Side-chain recognition between a minibinder and acylneuraminate cytidylyltransferase

The starting design is a 74-residue minibinder that lays a small β-sheet and a helix against acylneuraminate cytidylyltransferase from Pseudomonadota. All structures and binding changes here are computed, not measured.

Target sequence: MADPVVGTPRLLALVPARGGSKRLPRKNVLPLGGRPLIRWSIDAARDSGVCVDVLVSTDDEEIAQTARAAGAMVPWLRPAELATDTAGSAGVIAHALAWYEQTHGAVDAVLLLQPTSPFRSAAAIRGAVNAYADQPGPTRHPVVSVSPAASHPAWTFAWQDGELRPSLGWEPLALRSQDLTPAYALNGALYVIPAEDARTARPIVRPGVLPFVMTDARESLDIDTADDWALASHWANAPGAR

Starting design: SNSSEDSRGQNFLILPLPDGKVKLFLSKGGEVYAYVSDDEEKIIKFLREKGFSENFIKEAMKVVKIILEALRKQ

Co-folded model of the target and the binder:
Amino acid sequence: MADPVVGTPRLLALVPARGGSKRLPRKNVLPLGGRPLIRWSIDAARDSGVCVDVLVSTDDEEIAQTARAAGAMVPWLRPAELATDTAGSAGVIAHALAWYEQTHGAVDAVLLLQPTSPFRSAAAIRGAVNAYADQPGPTRHPVVSVSPAASHPAWTFAWQDGELRPSLGWEPLALRSQDLTPAYALNGALYVIPAEDARTARPIVRPGVLPFVMTDARESLDIDTADDWALASHWANAPGAR
Amino acid sequence: SNSSEDSRGQNFLILPLPDGKVKLFLSKGGEVYAYVSDDEEKIIKFLREKGFSENFIKEAMKVVKIILEALRKQ
Repeated sequence: MADPVVGTPRLLALVPARGGSKRLPRKNVLPLGGRPLIRWSIDAARDSGVCVDVLVSTDDEEIAQTARAAGAMVPWLRPAELATDTAGSAGVIAHALAWYEQTHGAVDAVLLLQPTSPFRSAAAIRGAVNAYADQPGPTRHPVVSVSPAASHPAWTFAWQDGELRPSLGWEPLALRSQDLTPAYALNGALYVIPAEDARTARPIVRPGVLPFVMTDARESLDIDTADDWALASHWANAPGAR
Repeated sequence: SNSSEDSRGQNFLILPLPDGKVKLFLSKGGEVYAYVSDDEEKIIKFLREKGFSENFIKEAMKVVKIILEALRKQ
């Protein structure tokens, strides 16, 4: 009968983590500032206070054991067909959500947290979920995190008809940087996905999506390479980082 | 007194409202806020009073100005 948090969406946190990292072997279980990488995202979700559960989808038993020790649900290993380099995120999300709803009841939304963004905070999660929940109208749109673009698209070139041409045409190249409209890039740190989108495996980023702007590049750091790891390790051990 | 480390985790989402105002959804340092206004000076004052960094305020106000201008054309 009574949900103790009336008007707040019932939110499942999902942390997808494959074991097959080629550039940083075993990165999801390597300690960063004294915690396994994946634990940073599990802790952020739990500390946010807005998730009913935290579910980890992984094909790797070491990751699964690490996630369980951090307090996450790992009820199965990800099916092999969803663990390939070509498997889409929508299928991974739909698989996890179908199991969760069968076992624990329906949710209103999925919070997708990539473990390679360890510094995305519980406050960022709460802020994005607050914006998601308070949308006007009968249908909520996804909320996705973005950061100020490191390379403004006016200053990029793309192949068009066999020629390398400015992505936004020649005219914007003459503008001073302060005269360009602000531009933002997806950073992968968090996504709030309506449950219906997740159930039907819709694209995570779709028309109507709302951008949640993260202004601190360290919070949105994505770890892929050894250089990224070195930067993240330096930041995680700095005084005042926590 | 804000430091560069105090600006960590400062985030915004800004929505237009039918009445010509904007709604800001904000987060920083363990806190979340929401604020509704059509007055840029009031928005800046709110952000400063809540301790958002000047860099954050500059970035957020770029978006506020764009949205308010678009609303006034409708």

The binder's Gln10 and Phe12 pair backbone to backbone with target Thr215 and Val213, setting its first strand beside a target strand. Its second and third strands face the target helix running from Ala123 to Asp134, where binder Lys23 forms a salt bridge with the aspartate. Its third helix rests on target Pro182, Tyr184 and Thr215. Each round makes replacements in the baseline, the best design so far, and is judged against it.

Round 1. In terms of predicted binding, F56Q is a large step backward from the baseline. Binder Phe56, on the third helix, packs against target Thr215, whereas the glutamine variant cannot be placed reliably on the target. A flexible, polar amide is probably a poor substitute for the ring's broad nonpolar face. Phenylalanine stays.

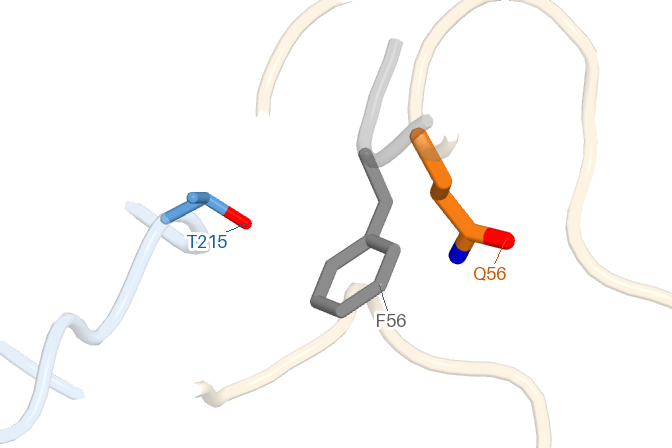
F56Q beside target Thr215, with the old side chain gray, the new one orange and the target blue. Throughout, dashed lines are the polar contacts of just the one model drawn; the text goes by what most predictions agree on, which may be fewer bonds.

Round 2. The S27Y variant is predicted to bind far less strongly than the baseline. Binder Ser27, on the second strand, sits against target Ala123. With tyrosine there is no dependable model of the complex, which suggests that the space beside the target helix cannot take an aromatic ring. The replacement is dropped.

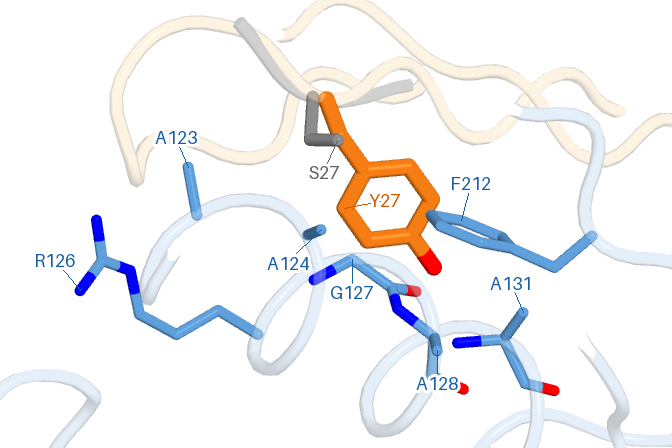
S27Y laid onto the earlier design's pose, near target Ala123, Gly127 and Phe212.

Round 3. R8E with N11G is expected to make the binder neither tighter nor looser. In a binder loop, Arg8 only grazes the target, while Glu8 forms a salt bridge with target Arg218. On the first strand, Gly11 gives up the packing of Asn11 against target Phe212 and Met214. The backbone of binder Gly29 also gains a hydrogen bond to target Arg126. Gains and losses may cancel, and the baseline stands.

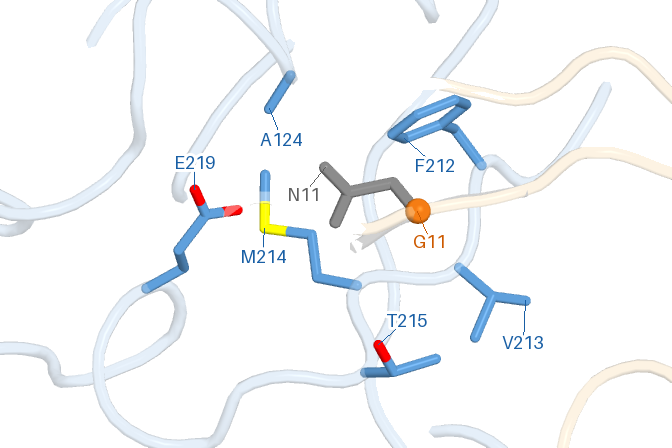
N11G near target Phe212, Val213, Met214 and Glu219.

Round 4. The computed affinity conferred by R8Y with F25K trails that of the baseline by a wide margin. Binder Arg8 has little contact to lose, but Phe25, on the second strand, covers target Asn130, Ala131 and Asp134. Losing that cover is a plausible cause, although the variant has no trustworthy placement and the two effects cannot be separated. Neither replacement is kept.

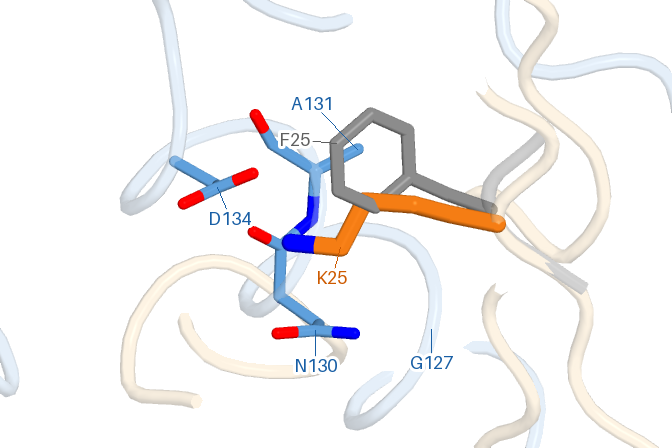
F25K laid onto the earlier design's pose, with target Gly127, Asn130, Ala131 and Asp134.

Round 5. A34K is a large improvement over the baseline in predicted binding. Binder Ala34, on the third strand, makes no lasting contact with the target. The longer lysine reaches target Asp134, lies against it and forms a salt bridge, a charge pairing that probably explains the gain. Binder Arg8 also settles against target Arg218, despite their like charges. A34K enters the baseline.

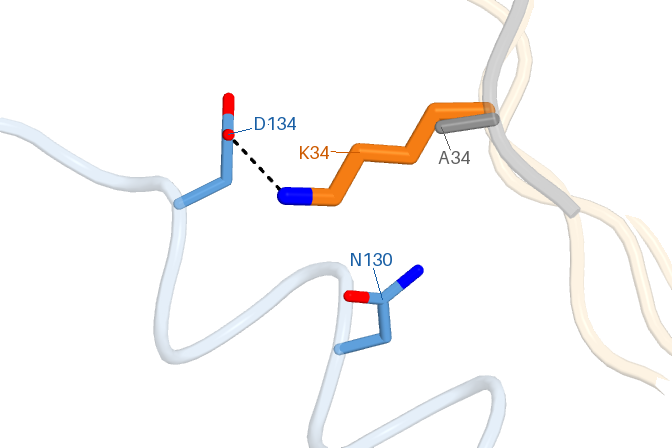
A34K with target Asn130 and Asp134.

Round 6. The variant carrying S27W and I66W is modelled as binding far less strongly than the baseline. Binder Ser27 lightly touches target Ala123, Ala124, Gly127 and Phe212, and Ile66, on the binder's third helix, rests on target Pro182. No convincing complex emerges with the tryptophans. Crowding at position 27 would agree with round 2, but either replacement could be responsible, and both are set aside.

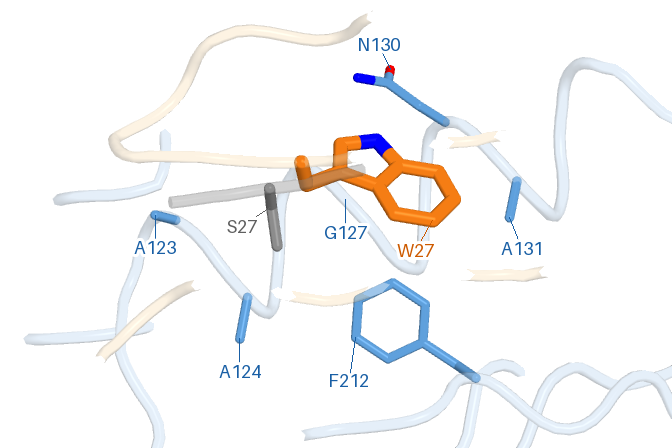
S27W among target Ala123, Ala124, Gly127 and Phe212.

Round 7. L13Y with F25R is predicted to make a much looser binder. In the baseline, first-strand Leu13 meets target Leu210, Pro211 and Phe212, while binder Phe25 lies over target Ala131 and Asp134. The variant's position is uncertain, so its contacts cannot be read. Both replacements bring polar groups into largely nonpolar packing, which may be costly. The baseline is unchanged.

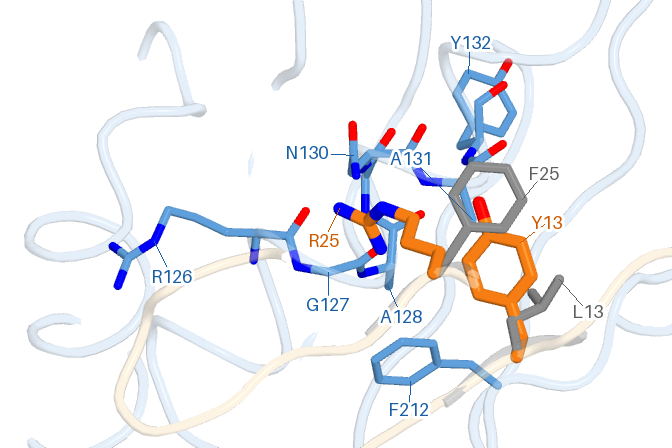
L13Y and F25R laid onto the earlier design's pose, near target Gly127, Asn130, Ala131 and Phe212.

Round 8. The predicted affinity conferred by G9N about equals that of the baseline. Binder Gly9, in the loop before the first strand, makes a backbone hydrogen bond to target Asp216. Asparagine preserves it and adds packing against target Ser121 and Glu219. These polar contacts appear to be worth little, and the replacement is not adopted here.

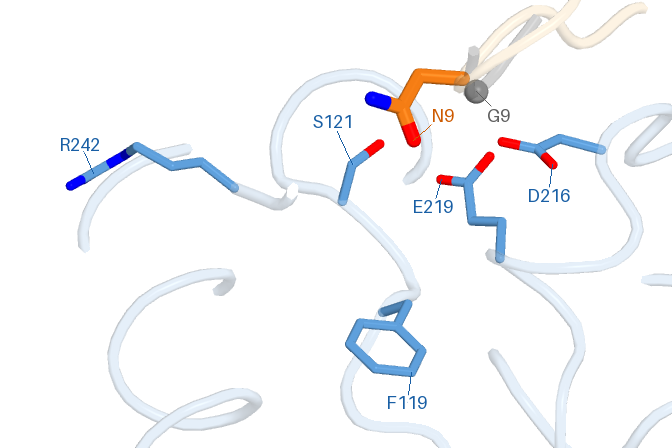
G9N with target Ser121, Asp216 and Glu219.

Round 9. In terms of computed binding, K62Y is a step backward. Binder Lys62, on the third helix, leans on target Pro182, and tyrosine reaches target Thr181 as well. However, binder Val63 loses its packing against target Tyr184, as does binder Ile66 against target Pro182. The ring seems to gain its contact at its neighbours' expense, and lysine stays.

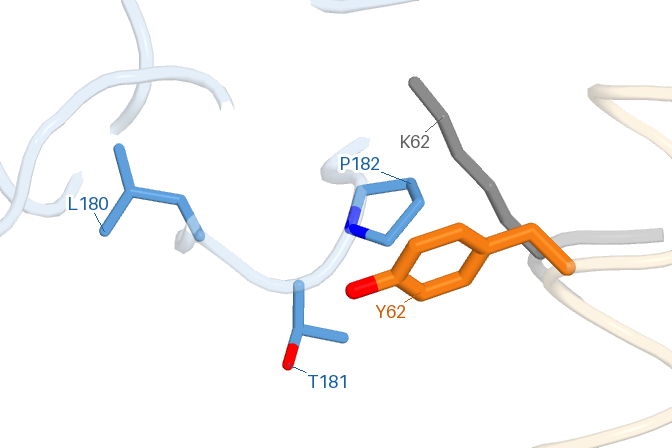
K62Y beside target Leu180, Thr181 and Pro182.

Round 10. The R8E and N11G variant, now with Lys34 present, is predicted to bind about as strongly as the baseline. Binder Arg8 lies against target Asp216 and Arg218, whereas Glu8 holds no steady contact, shedding both the packing and a like-charge encounter. Binder Gly11 again forfeits packing against target Phe212 and Met214. Elsewhere, binder Glu59 gains contact with target Thr215, and binder Gly9 loses its bond to target Asp216. The exchange appears even, and the pair is not kept.

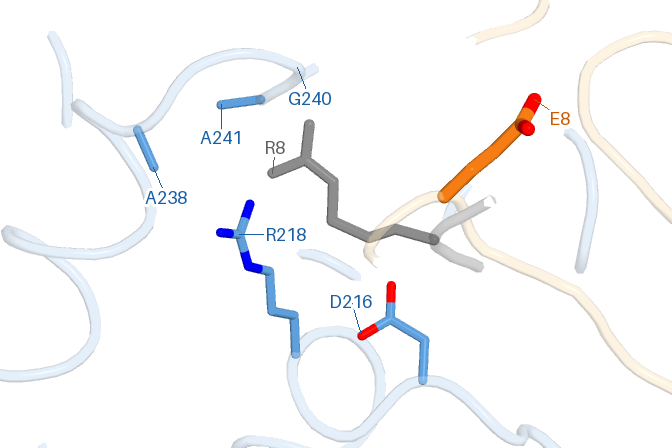
R8E near target Asp216 and Arg218.

Round 11. L13A with G29A is expected to make the binder looser than the baseline. Binder Ala13 still meets target Leu210 and Phe212 but lacks leucine's contact with Pro211. In a binder loop, Gly29 brushes target Ala123 and Arg126, and Ala29 brushes only the former. The cost could lie in reduced packing or in a turn that prefers glycine's flexibility. Neither replacement is carried forward.

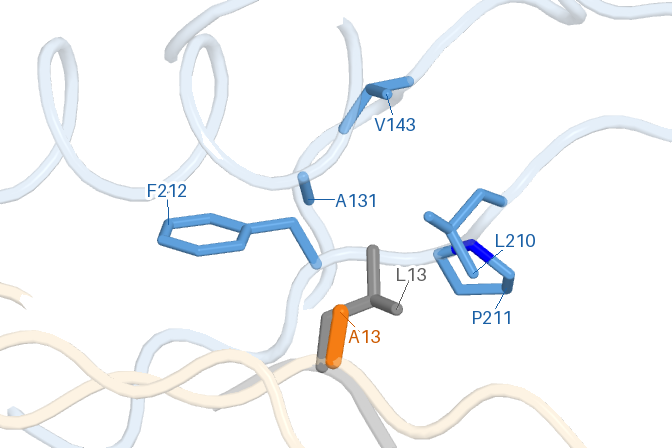
L13A with target Leu210, Pro211 and Phe212.

Round 12. The modelled affinity conferred by N11G with K34E falls far below that of the baseline. Binder Glu34 puts a negative charge beside target Asp134, where lysine forms a salt bridge. Binder Gly11 only skims the target strand that Asn11 packs against, and binder Glu59 gains contact with target Thr215. Because N11G is tolerated alongside R8E, the charge reversal is the likelier cause, though it is not tested alone. The baseline holds.

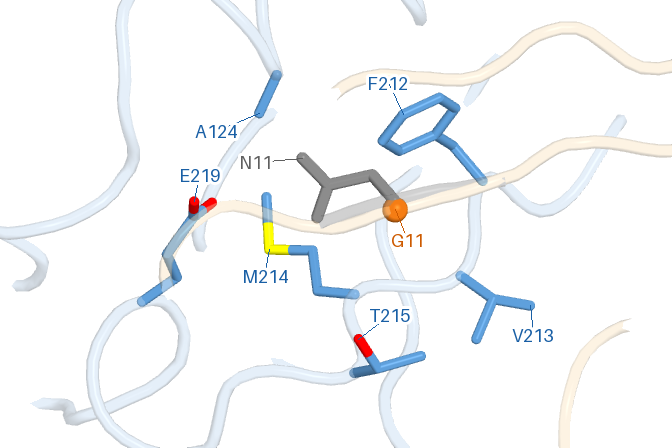
N11G beside target Phe212, Val213 and Met214.

Round 13. K34L with F56H is a large step backward in predicted binding, and the variant finds no reliable fit. Leucine cannot reproduce the salt bridge from binder Lys34 to target Asp134, and histidine is smaller and more polar than binder Phe56, which rests on target Thr215. Earlier rounds show both positions to be sensitive, so both may contribute. The pair is discarded.

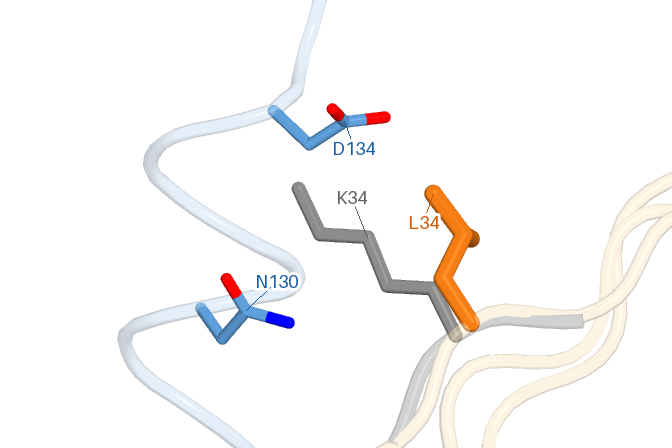
K34L with target Asn130 and Asp134.

Round 14. The L15A and E59R variant is computed to bind far less strongly than the baseline. Binder Leu15, on the first strand, just reaches target Leu210, while Glu59, on the binder's third helix, packs against target Tyr184 and hydrogen-bonds to it. Arginine cannot accept a hydrogen bond as a carboxylate does, which may matter, but without a credible complex the cause stays open. Neither replacement is retained.

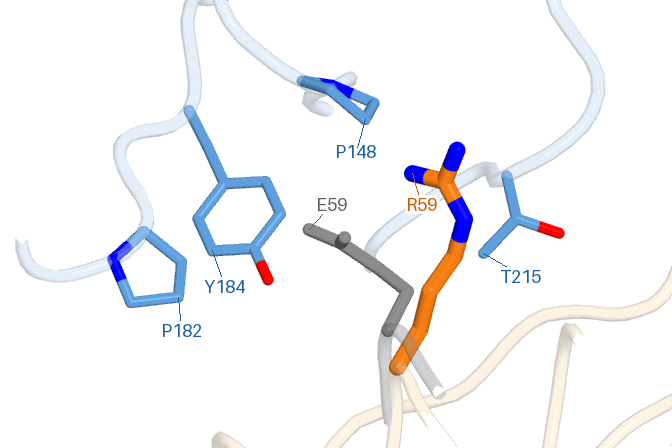
E59R among target Pro148, Pro182, Tyr184 and Thr215.

Round 15. G9N with S27V is predicted to make a tighter binder. Where binder Ser27 makes only glancing contact, Val27 packs against target Ala123 and Phe212. Binder Asn9 keeps the backbone bond to target Asp216 and adds contact with Glu219. Elsewhere, binder Asn11 gains a hydrogen bond to target Glu219, and binder Leu13 and Val32 reach target Val143 and Gly127 respectively, although binder Lys34 loses its salt bridge. Since G9N alone is neutral, the gain probably comes from valine, whose compact nonpolar side chain suits a shallow hollow. Both replacements join the baseline.

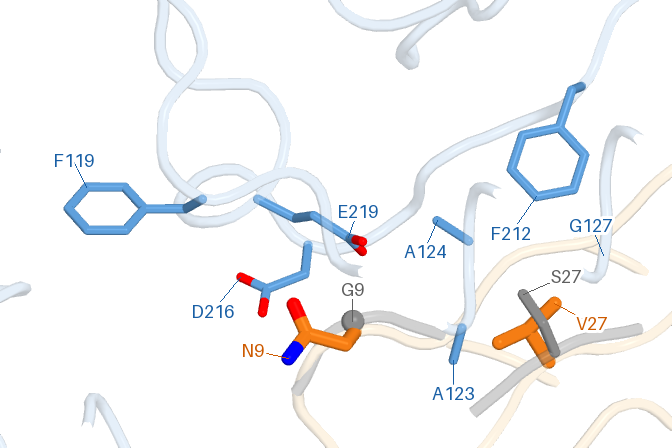
S27V and G9N with target Ala123, Phe212, Asp216 and Glu219.

Round 16. The predicted affinity conferred by S7N with L13A exceeds that of the baseline. Position 7, on the binder's first helix, has no persistent target contact before or after. Binder Leu13 meets target Ala131, Val143, Leu210, Pro211 and Phe212, of which alanine keeps only Phe212. However, binder Leu15 now packs against target Gln135 and Pro136, and binder Pro18 against the same proline. The smaller residue may let the sheet settle differently, but L13A is also part of the losing pair in round 11, so any benefit would depend on context. Both replacements are carried forward.

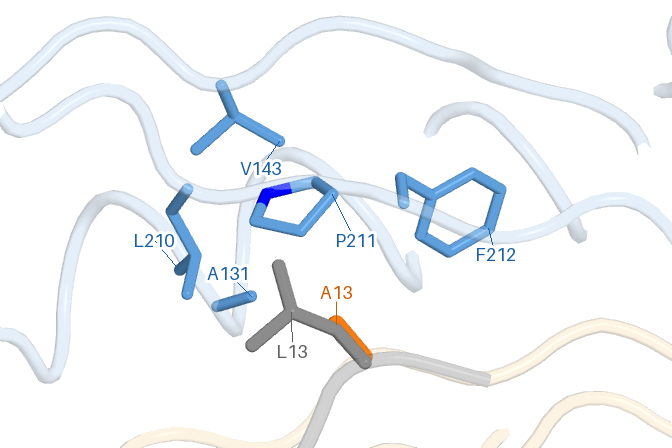
L13A among target Ala131, Val143, Leu210, Pro211 and Phe212.

Round 17. In terms of modelled binding, K23Y with F25L is a step backward. On the binder's second strand, Tyr23 offers target Asp134 a hydrogen bond and packing in place of lysine's salt bridge. Binder Leu25 keeps target Asn130 and Ala131 but trades Asp134 for Gly127. Binder Leu15 also parts from target Pro136, and binder Val32 from target Gly127. The lost charge pair, the lost ring or both may account for the decline, and the baseline stands.

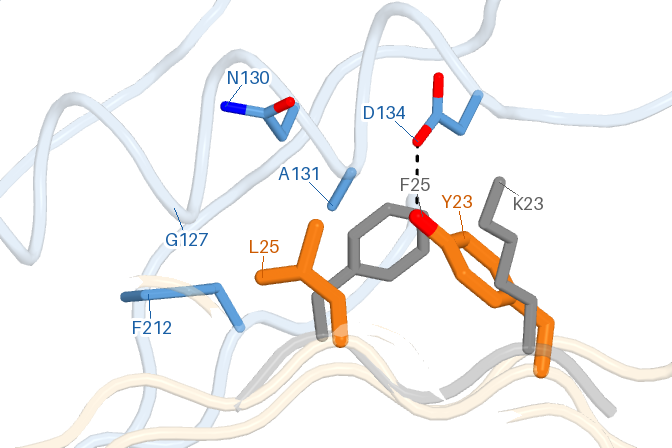
F25L and K23Y with target Gly127, Asn130, Ala131 and Asp134.

The best design overall is that of round 16, which carries S7N, G9N, L13A, S27V and A34K. It is predicted to bind far more strongly than the starting design, through a confidently modelled interface.

Final design: SNSSEDNRNQNFAILPLPDGKVKLFLVKGGEVYKYVSDDEEKIIKFLREKGFSENFIKEAMKVVKIILEALRKQ

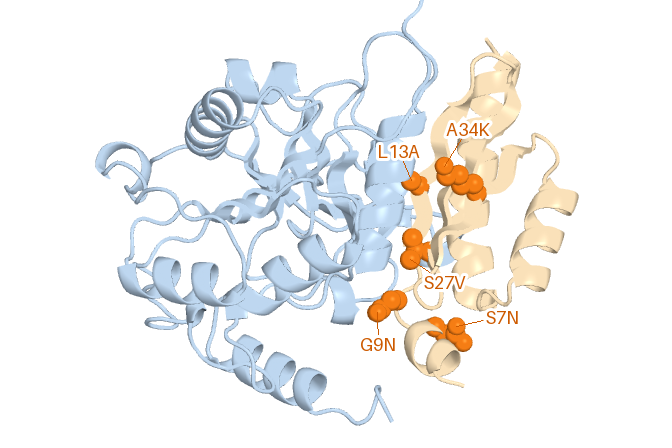
The whole final complex, with the target pale blue, the binder pale orange and the side chains that differ from the start as orange spheres.

Against this target, the predictions favor a binder that pairs its backbone with target Val213 and Thr215, through Gln10 and Phe12, and supports that pairing on both sides. On the sheet side they favor positive charge around target Asp134, from binder Lys34 and probably Lys23. They also favor a small nonpolar residue such as valine at binder position 27, against target Ala123 and Phe212. Phenylalanine appears preferred at binder position 25, though it is only ever replaced alongside another residue. On the helix side they favor binder Phe56 against target Thr215 and, less certainly, binder Glu59 bonded to target Tyr184, with binder Lys62, Val63 and Ile66 seated together over target Pro182 and Tyr184.

Binder positions 8, 9 and 11 tolerate some change, and position 13 can be leucine or alanine depending on its surroundings. The predictions disfavor an aromatic ring at binder position 27, tyrosine at 62 and a polar residue at 56. On the evidence of paired replacements, they also disfavor a positive charge at 25 or 59 and a negative charge facing target Asp134.